What a basic helix and its neighbouring loop ask of an antibody: a walk through the mutants

The feature to look at first on this target is an arginine in a surface loop, a positive charge held out next to a helix carrying lysines, another arginine, a tryptophan and a few glutamates. The target is a Stress-response A/B barrel domain-containing protein, and the binder is an antibody Fv. Everything below, structures and outcomes alike, was computed by a structure prediction model; nothing was tested at the bench, so whether any of these designs really binds is unknown. Residues are numbered sequentially along each chain.

Target sequence: MIKHIVMWRLNDSAYGRSKSENAVKLKNKLLAMKGKVNGLINIEVGFDFSNEKDSCDVVLYSEFEGKQALKEYQLHPDHEEIKRWLSEVRYERRVVDYEI

Starting antibody, heavy and light chains: VH: EVQLQQSGAELARPGASVKLSCKASGYYFKDWLLQWVKQRPGQGLEWIGAIDPEFGETRYIQNFKGKATLTADKSSSTAYMQLSSLASEDSAVYYCARLGDQGSRNRDFYWGQGTSVTVSS VL: DIVMTQSPASLSMAIGEKVTIRCITSTDVKDKINWYQQKPGEPPKLLISEKNRRAPGVPSRFSSSGYGTDFVFTIENMLSEDVADYYCLQGSSTPATFGGGTKLEIK

This is the structural model for those sequences.
């Protein structure tokens, strides 16, 4: 099982939306990936409530059957569209991929 | 070039409905919140509501709930506003707008040319 | 909703004079204030965007200042072409809201 965890910091605004509105839109875009990738087991998106200096704004927690499924997710056209949209929305991205 | 092209002037009777259109070009229509604004003659600007063209989510100021209905068609890059139960106070110019933000190259604000709606008895 | 209090409602100025318009917000909007000019029969035209930045092509006689809840728009050396209505707009939250406007006329 592969865990794919991504954290983002979002710009204060983008696309006529506030940071919190874009966080919701990002969540909707990511959750819409459910059922589109063979071997995507679980997908969860969370919003930070701590607001510390080192906090990010949004987290993706996702689980895949294997590395091939993660690769197919990352190459999916809908995922590429999310990346394109995110390029104006986020200013920082951190990622950890690990196997269990 | 970003453009918002609005439909032509409307003349309607009290109690009727009209549907205004706003055709977008020059940007990814589904990415941007699209907003609608009313301006009665000699008066200030009044926000009506906004639509997320990707997911169809809408938000309205209280005074326009039940009055205005916003929709969008991603395939034609066109947003619509239907005004129902028209009354004399609905006579105004209606703008669609893509309001800018502090995002790098997209700081500019774009307004449609406006659509005049006249409600006459 | 964020209430925008714009003053004065009208202003008569001689050519060459300094124009000052204020906008006060009901809550902290940081630097997310925009200033618009509107001439009769035209849509609003952006003059100053967030962070008090002049829009491309806007003359340097237009400027603004402020952060948080208190904002000032300034025209140095008024010209006859500056006769218009002026609006502040906050874009920090939805709905975007407008000040009541300032009608600027030549004295």
């Amino acid at each position: 099982m592969i865990k794919h965890i991504v954290m983002w910091r979002l710009n204060d605004s983008a696309y006529g939306r506030s940071k919190s509105e874009n966080a919701v839109k990002l969540k909707n875009k990511l959750l819409a990936m459910k059922g589109k990738v063979n071997g995507l087991i679980n997908i969860e998106v969370g919003f930070d409530f701590s607001n510390e200096k080192d906090s990010c704004d949004v987290v993706l927690y996702s689980e895949f059957e294997g590395k091939q499924a993660l690769k197919e997710y990352q190459l999916h056209p809908d995922h590429e569209e999310i990346k394109r949209w995110l390029s104006e929305v986020r200013y920082e991205r951190r990622v950890v991929d690990y196997e269990i | 070039e970003v453009q918002l092209q609005q439909s032509g002037a409307e003349l309607a009777r009290p109690g009727a409905s009209v549907k205004l259109s706003c055709k977008a070009s020059g940007y990814y229509f589904k990415d941007w919140l699209l907003q609608w604004v009313k301006q009665r003659p000699g008066q200030g600007l009044e926000w009506i509501g906004a639509i997320d063209p990707e997911f169809g989510e809408t938000r309205y100021i209280q005074n326009f709930k039940g009055k205005a209905t916003l929709t969008a068609d991603k395939s034609s890059s066109t947003a619509y506003m239907q005004l129902s139960s028209l009354a004399s106070e609905d006579s105004a110019v209606y703008y669609c707008a893509r309001l800018g933000d502090q995002g790098s190259r997209n700081r500019d604000f774009y307004w449609g040319q406006g659509t005049s709606v006249t409600v006459s008895s | 909703d964020i209430v925008m209090t714009q003053s004065p409602a009208s202003l008569s100025m001689a050519i060459g004079e300094k124009v000052t318009i204020r906008c006060i917000t009901s809550t902290d909007v940081k630097d997310k204030i925009n200033w618009y000019q509107q001439k009769p029969g035209e849509p609003p035209k952006l003059l100053i965007s967030e962070k008090n930045r002049r829009a491309p092509g806007v003359p340097s006689r237009f400027s603004s200042s402020g952060y948080g809840t208190d904002f000032v728009f300034t025209i140095e050396n008024m010209l006859s072409e500056d006769v218009a209505d002026y609006y502040c707009l906050q874009g920090s939250s939805t709905p975007a809201t407008f000040g009541g406007g300032t009608k600027l006329e030549i004295k």

That loop arginine is Arg17. In the starting model, heavy-chain Asp52 (CDR-H2) formed salt bridges with the target's Arg17 and Lys25, and heavy-chain Glu54 paired with Lys25 and Lys29. Heavy-chain Asp31 (CDR-H1) formed a salt bridge with Arg84, packed against Tyr15 and Trp85, and hydrogen-bonded to Arg17 through its backbone. On the light chain, Thr94 (CDR-L3) hydrogen-bonded to the target's Glu21. Each mutant below is compared with the parent, meaning the best design up to that point.

The first mutant paired two heavy-chain swaps, Asp31Ile and Asp52Tyr. It was predicted to hold on to the target far more loosely than the parent, so the parent stayed. Asp31 had paired with Arg84, and Asp52 with Arg17 and Lys25. The model found no arrangement it trusted for the mutant, so there are no new contacts to read. A likely reason is that both swaps removed negative charge facing a basic surface.

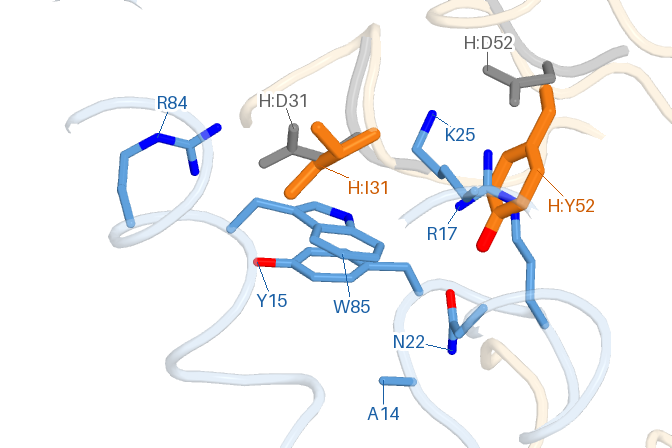
Close-up of heavy-chain Asp31Ile and Asp52Tyr laid onto the earlier pose, with old side chains gray, new ones orange and target residues, including Arg17, Lys25 and Arg84, blue. Here and below, any dashes link polar atoms that lie close in one sampled model; the discussion ignores those that don't recur across predictions.

Next came heavy-chain Asp31Thr with Asp101Ala (CDR-H3), and predicted binding worsened by a wide margin; the parent was kept. Asp31 again had the Arg84 salt bridge to lose, while Asp101 had only grazed the loop from Ser13 to Gly16. Again no reliable pose emerged. Threonine is polar but uncharged, so it could not replace that salt bridge, which may be part of the problem.

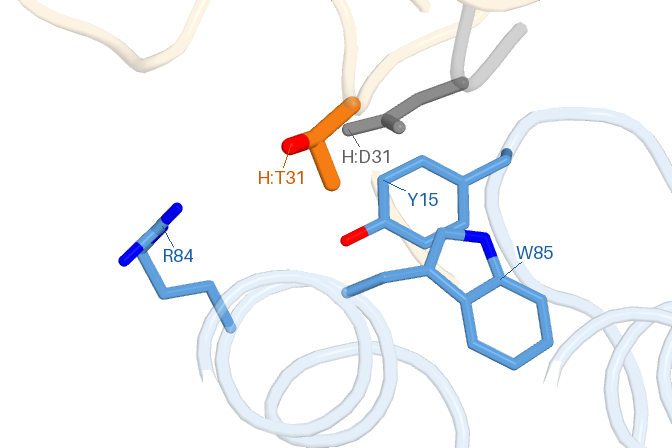
Close-up of heavy-chain Asp31Thr with the target's Tyr15, Arg84 and Trp85.

Following heavy-chain Phe55Tyr (CDR-H2) and Leu99Lys (CDR-H3), the modelled complex showed improved binding, and both swaps were carried forward. Phe55 had packed on the target's Asn28 and Lys29; Tyr55 made only light contact with Lys25 and Lys29. Leu99 had brushed Gly16, and Lys99 packed on it properly. Elsewhere some packing disappeared, including that of Asp31 on Trp85, and Glu54 came near Glu81, a like charge. The contacts don't account for the gain.

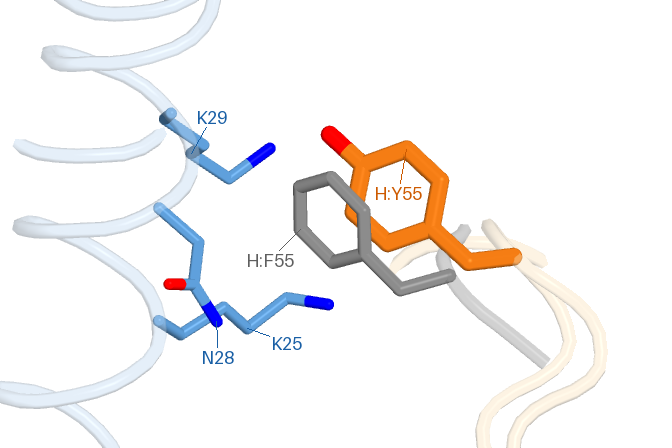
Close-up of heavy-chain Phe55Tyr with the target's Lys25, Asn28 and Lys29.

In terms of predicted binding, heavy-chain Asp52Ser with light-chain Thr94Arg was a large step backward from the parent, which stayed in place. Asp52's salt bridges to Arg17 and Lys25 gave way to a single hydrogen bond from Ser52 to Arg17. Arg94 did gain a salt bridge with the target's Glu21, where Thr94 had a hydrogen bond, but the whole pose shifted. The lost charge at position 52 probably mattered, though the pair can't be separated.

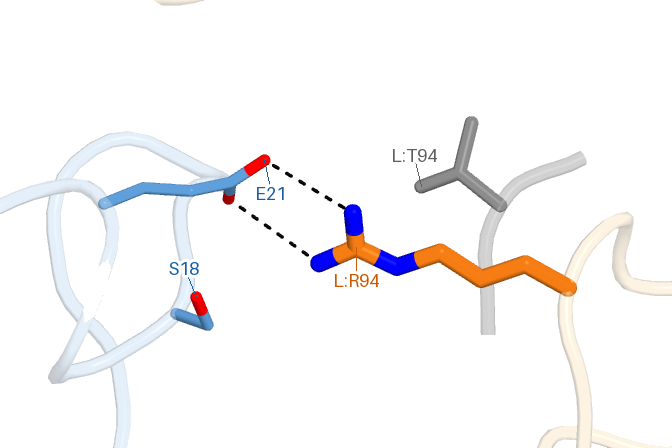
Close-up of light-chain Thr94Arg with the target's Ser18 and Glu21, the old binder laid onto the new pose.

The note for light-chain Lys32Leu (CDR-L1) with Thr94Ile reads strongly affinity-reducing, as a prediction, and the parent stayed. Lys32 had no steady contact with the target, and neither did Leu32. Ile94 packed on Glu21 in place of Thr94's hydrogen bond. Glu54 also moved away from Glu81. That is little visible change for such a large drop, and the contacts don't explain it.

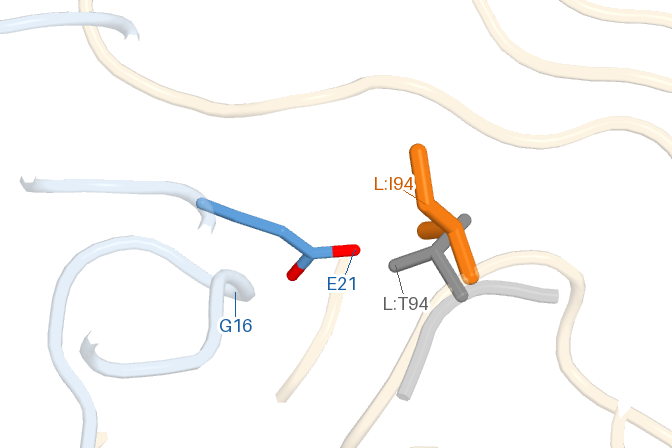
Close-up of light-chain Thr94Ile with the target's Gly16 and Glu21.

With heavy-chain Lys99Pro and light-chain Thr94Asn, predicted binding stayed put, and the parent was retained. Pro99 packed on Gly16 just as Lys99 had. Asn94 gave up the hydrogen bond to Glu21, but its side chain made one to the backbone of Gly16. Asp31 also packed on Trp85 again, and Leu33 on Arg17. One polar contact replacing another may be why little changed.

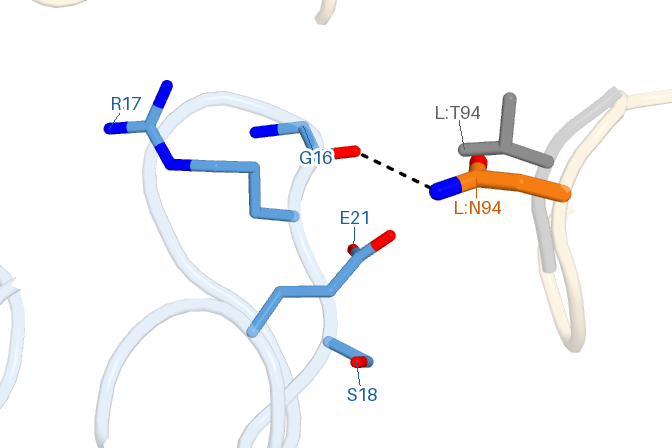
Close-up of light-chain Thr94Asn with the target's Gly16, Arg17, Ser18 and Glu21, the old binder laid onto the new pose.

After heavy-chain Asp31Glu and Tyr55Trp, the binder was predicted to hold on far more loosely than the parent did, so neither swap was kept. Glu31 still packed on Tyr15, added Trp85, and kept the backbone hydrogen bond to Arg17. Its salt bridge, however, moved from Arg84 to Lys29. Trp55 packed on Asn28 and Lys29, where Tyr55 had made only light contact. The longer acid may simply not suit the spot Asp31 fills, but Trp55 could share the blame.

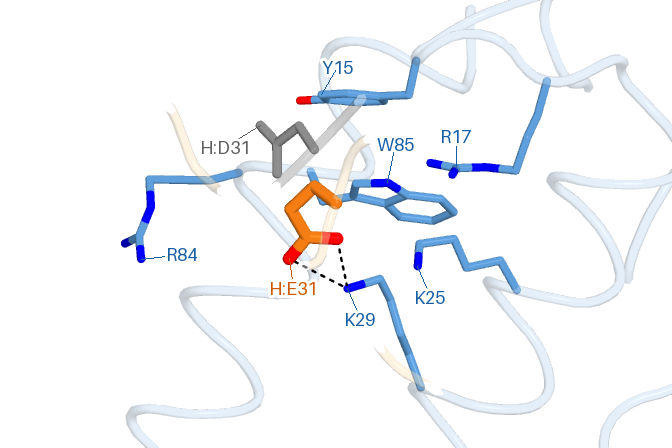
Close-up of heavy-chain Asp31Glu with target residues including Tyr15, Lys29, Arg84 and Trp85.

Another mutant joined heavy-chain Asp31Ile to Tyr55Arg, and its predicted binding was much worse; the parent held its place. Asp31's salt bridge with Arg84 had no possible counterpart in isoleucine, and Arg55 put a positive charge where Tyr55 had lightly touched Lys25 and Lys29. The model gave no dependable pose. Charge is the likely trouble in both places, but the two can't be weighed separately.

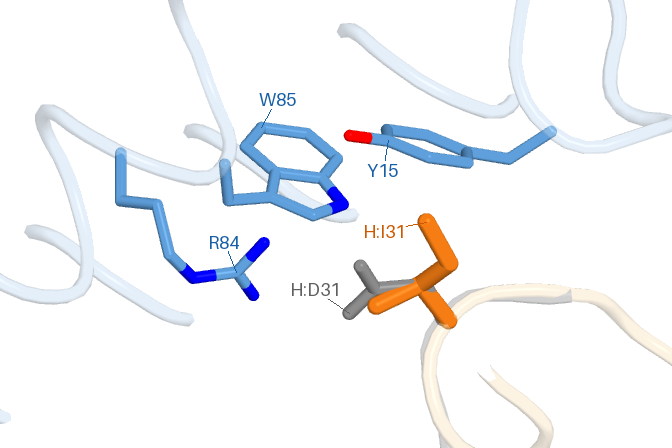
Close-up of heavy-chain Asp31Ile laid onto the earlier pose, with the target's Tyr15, Arg84 and Trp85.

Following heavy-chain Asp31Ser and Gln102Lys (CDR-H3), the modelled complex showed severely impaired binding, and the parent stayed. Gln102 had only skimmed Asn11, Ser13 and Ala14, while Asp31 had its usual contacts with Tyr15, Arg17 and Arg84. Once more, no trustworthy pose came out. Serine is small and uncharged, so losing the pairing with Arg84 is a reasonable suspect.

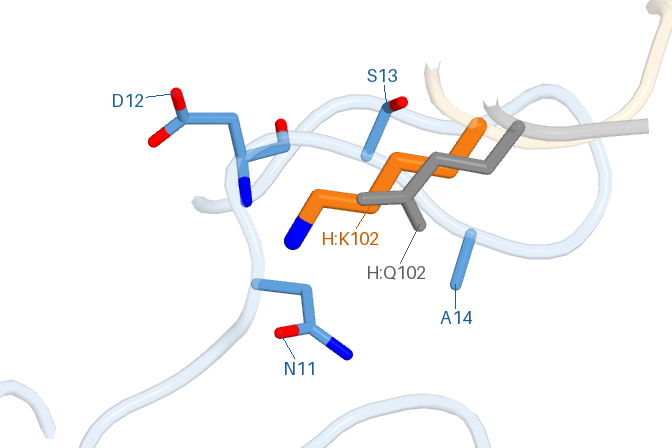
Close-up of heavy-chain Gln102Lys laid onto the earlier pose, with the target's Asn11, Asp12, Ser13 and Ala14.

In terms of predicted binding, light-chain Lys32Gln with Ser92Met (CDR-L3) was a big step backward from the parent, which was kept. Neither original residue had a steady target contact. Gln32 had none either, and Met92 only grazed Ser18. Asp31 even regained its packing on Trp85, and Glu54 moved away from Glu81. Nothing in the contacts explains the loss.

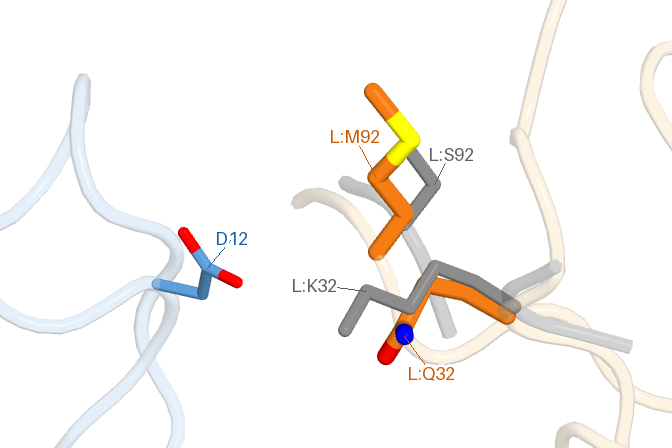
Close-up of light-chain Ser92Met and Lys32Gln with the target's Asp12.

Light-chain Ile33Val (CDR-L1) with Thr94Ile was annotated affinity-neutral, again as a prediction, and the parent remained. Position 33 touched nothing on the target before or after. Ile94 lost Thr94's hydrogen bond to Glu21 and only lightly touched Gly16 and Glu21. So Thr94Ile was tolerated here, on the same parent where it had failed beside Lys32Leu. That shifts suspicion for the earlier loss toward Lys32Leu, without proving it.

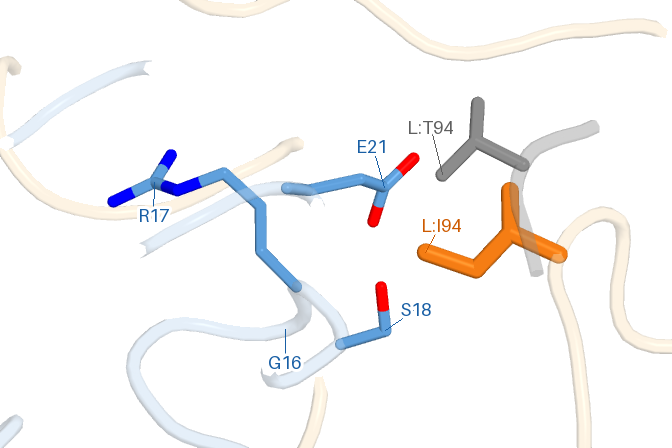
Close-up of light-chain Thr94Ile with the target's Gly16, Arg17, Ser18 and Glu21.

For heavy-chain Asp101Ser with Gly103Tyr, both in CDR-H3, predicted binding went up, and both swaps joined the parent. Neither original residue had a steady contact. Ser101 hydrogen-bonded to the target's Glu88. Tyr103 packed on Glu88, hydrogen-bonded to Asn11, and reached the backbone of Arg90 with its side chain. Trp32 also packed on Glu88, and Gln102 hydrogen-bonded to it through its backbone. The added polar contacts around Glu88 probably helped, but the pair shares the credit.

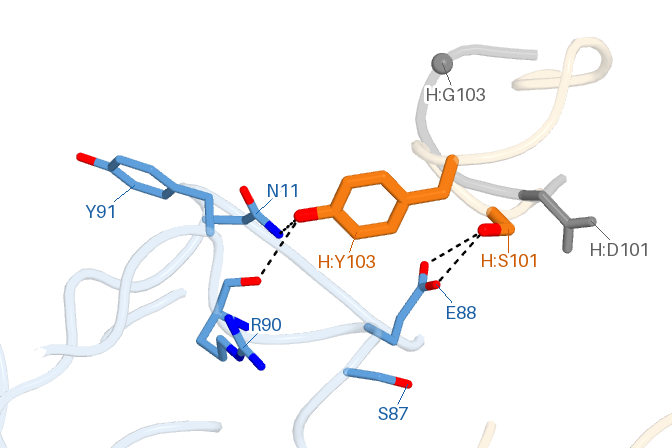
Close-up of heavy-chain Gly103Tyr and Asp101Ser with target residues including Asn11, Glu88 and Arg90, the old binder laid onto the new pose.

After heavy-chain Gln102Ser and Phe109Asp (CDR-H3), the binder was predicted to hold on more tightly than the parent did, and both swaps were carried forward. Gln102 had packed on Asn11 and hydrogen-bonded to Ser13 and Glu88. Ser102 turned to the loop instead, with side-chain hydrogen bonds to the backbone of Asp12 and Ser13 and a backbone-to-backbone one with Ser13. Ser101 gained packing on Ala14 and Glu88 and a side-chain hydrogen bond to the backbone of Tyr15. Tyr103 lost its firm contacts, and position 109 touched nothing either way. The small serine may fit closer to the loop, but Phe109Asp can't be ruled out as a contributor.

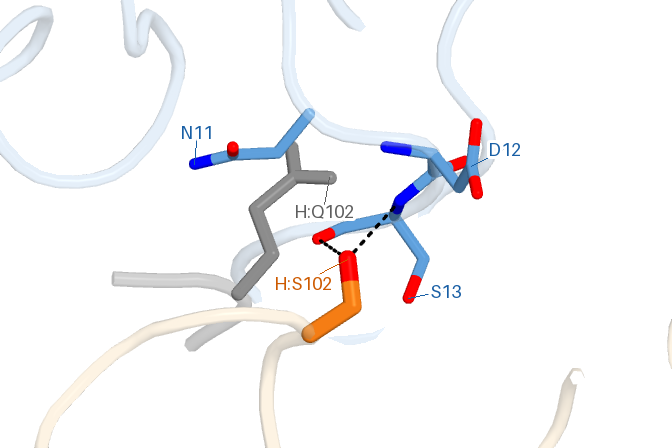
Close-up of heavy-chain Gln102Ser with the target's Asn11, Asp12 and Ser13, the old binder laid onto the new pose.

Then heavy-chain Asp52Glu was combined with Tyr103Leu, and predicted binding worsened; the parent stayed. Glu52 kept the salt bridges to both Arg17 and Lys25. Leu103 only skimmed Asn11 and Tyr91, much as Tyr103 had skimmed Asn11 and Asp12. The visible cost was next door, where Glu54 lost its salt bridges to Lys25 and Lys29. The longer Glu52 may have disturbed that neighbour.

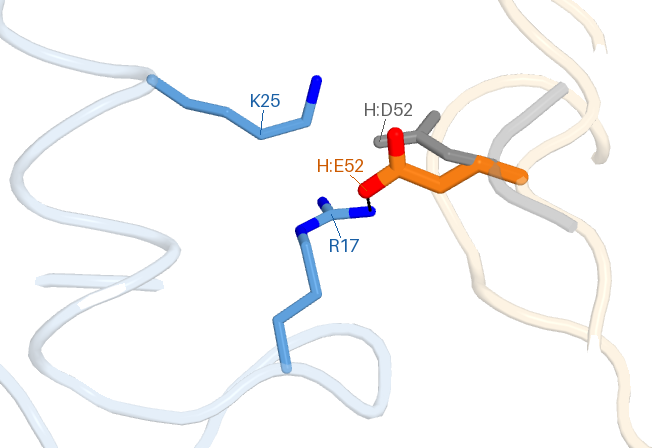
Close-up of heavy-chain Asp52Glu with the target's Arg17 and Lys25.

Following heavy-chain Tyr103Arg and light-chain Lys51His (CDR-L2), the modelled complex showed essentially unchanged binding, and the parent was kept. Arg103 packed on Asn11 and Tyr91, more than Tyr103 had managed. Lys51 had packed on the target's Asp12 and formed a salt bridge with it; His51 kept the packing but had a hydrogen bond instead. Light-chain Glu50 picked up a hydrogen bond to Ser13. Gains and losses may have roughly cancelled.

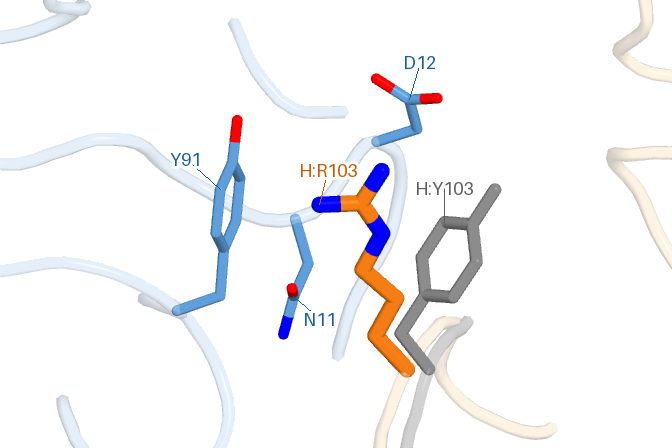
Close-up of heavy-chain Tyr103Arg with the target's Asn11, Asp12 and Tyr91.

In terms of predicted binding, heavy-chain Ser101Val with Asn106His (CDR-H3) was a step backward from the parent, so neither was kept. Val101 packed on Ser13 and Ala14 but lost Ser101's hydrogen bonds to Glu88 and the backbone of Tyr15. His106 merely grazed Glu88, where Asn106 had packed and hydrogen-bonded. Arg105 gained a salt bridge with Glu88, while Ser102 lost its hydrogen bonds to Asp12 and Ser13. Valine's lack of polarity is a likely part of the loss.

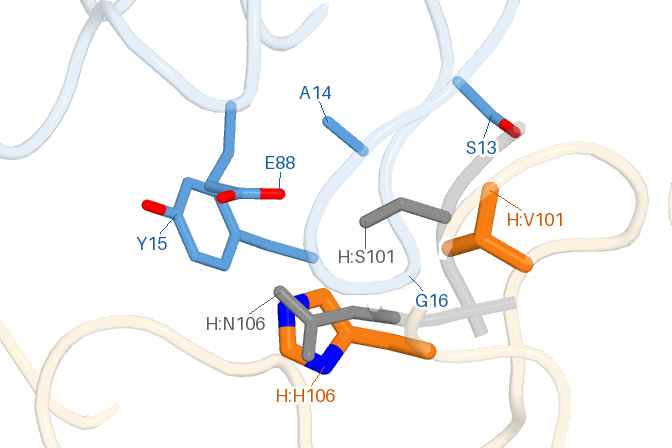
Close-up of heavy-chain Ser101Val and Asn106His with target residues including Ser13, Ala14, Tyr15 and Glu88.

The best design overall was therefore the parent from the Gln102Ser and Phe109Asp mutant. It carries six heavy-chain swaps, Phe55Tyr, Leu99Lys, Asp101Ser, Gln102Ser, Gly103Tyr and Phe109Asp, on an unchanged light chain, and its predicted binding is far better than the starting design's.

Final antibody, heavy and light chains: VH: EVQLQQSGAELARPGASVKLSCKASGYYFKDWLLQWVKQRPGQGLEWIGAIDPEYGETRYIQNFKGKATLTADKSSSTAYMQLSSLASEDSAVYYCARKGSSYSRNRDDYWGQGTSVTVSS VL: DIVMTQSPASLSMAIGEKVTIRCITSTDVKDKINWYQQKPGEPPKLLISEKNRRAPGVPSRFSSSGYGTDFVFTIENMLSEDVADYYCLQGSSTPATFGGGTKLEIK

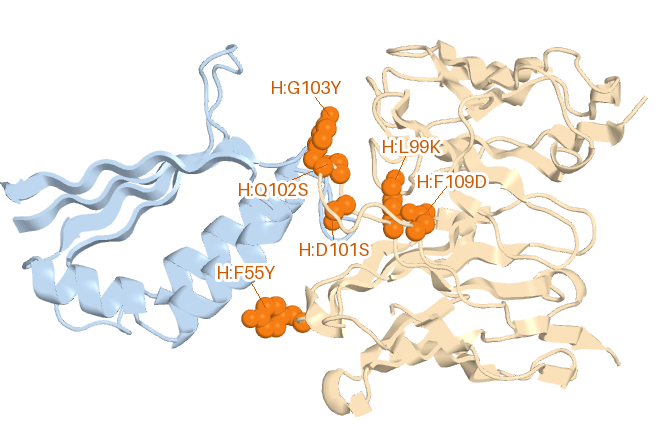
The whole final complex, with the target pale blue, the binder pale orange, and the side chains that differ from the start shown as orange spheres.

So what does this target want from a binder? The predictions favor short, acidic side chains facing the basic patch. Heavy-chain Asp31 is the clearest case: isoleucine (twice), threonine, serine and even glutamate all came with large losses, though always beside a second swap. Asp52 looks similar. Tyrosine and serine there accompanied large losses, and glutamate a smaller one despite keeping its salt bridges. Glu54 is worth protecting for its pairing with Lys25 and Lys29.

Against the loop from Asn11 to Tyr15 and the nearby Glu88, the predictions favor small polar residues in CDR-H3. Serines at 101 and 102 arrived in improved mutants, and valine at 101 came with a loss, but each had a partner. Asn106 is best left alone until His106 is tried by itself. Position 103 seems flexible, since arginine did about as well as tyrosine, as does position 99, where proline matched lysine.

On the light chain, Thr94 accepted asparagine or isoleucine in neutral mutants, and Lys51 accepted histidine. Lys32 deserves caution, because both mutants that changed it lost heavily, for reasons the contacts don't show. The main things to avoid are uncharged replacements for Asp31 and Asp52, and probably extra positive charge near Lys25 and Lys29, though that last point rests on one paired mutant.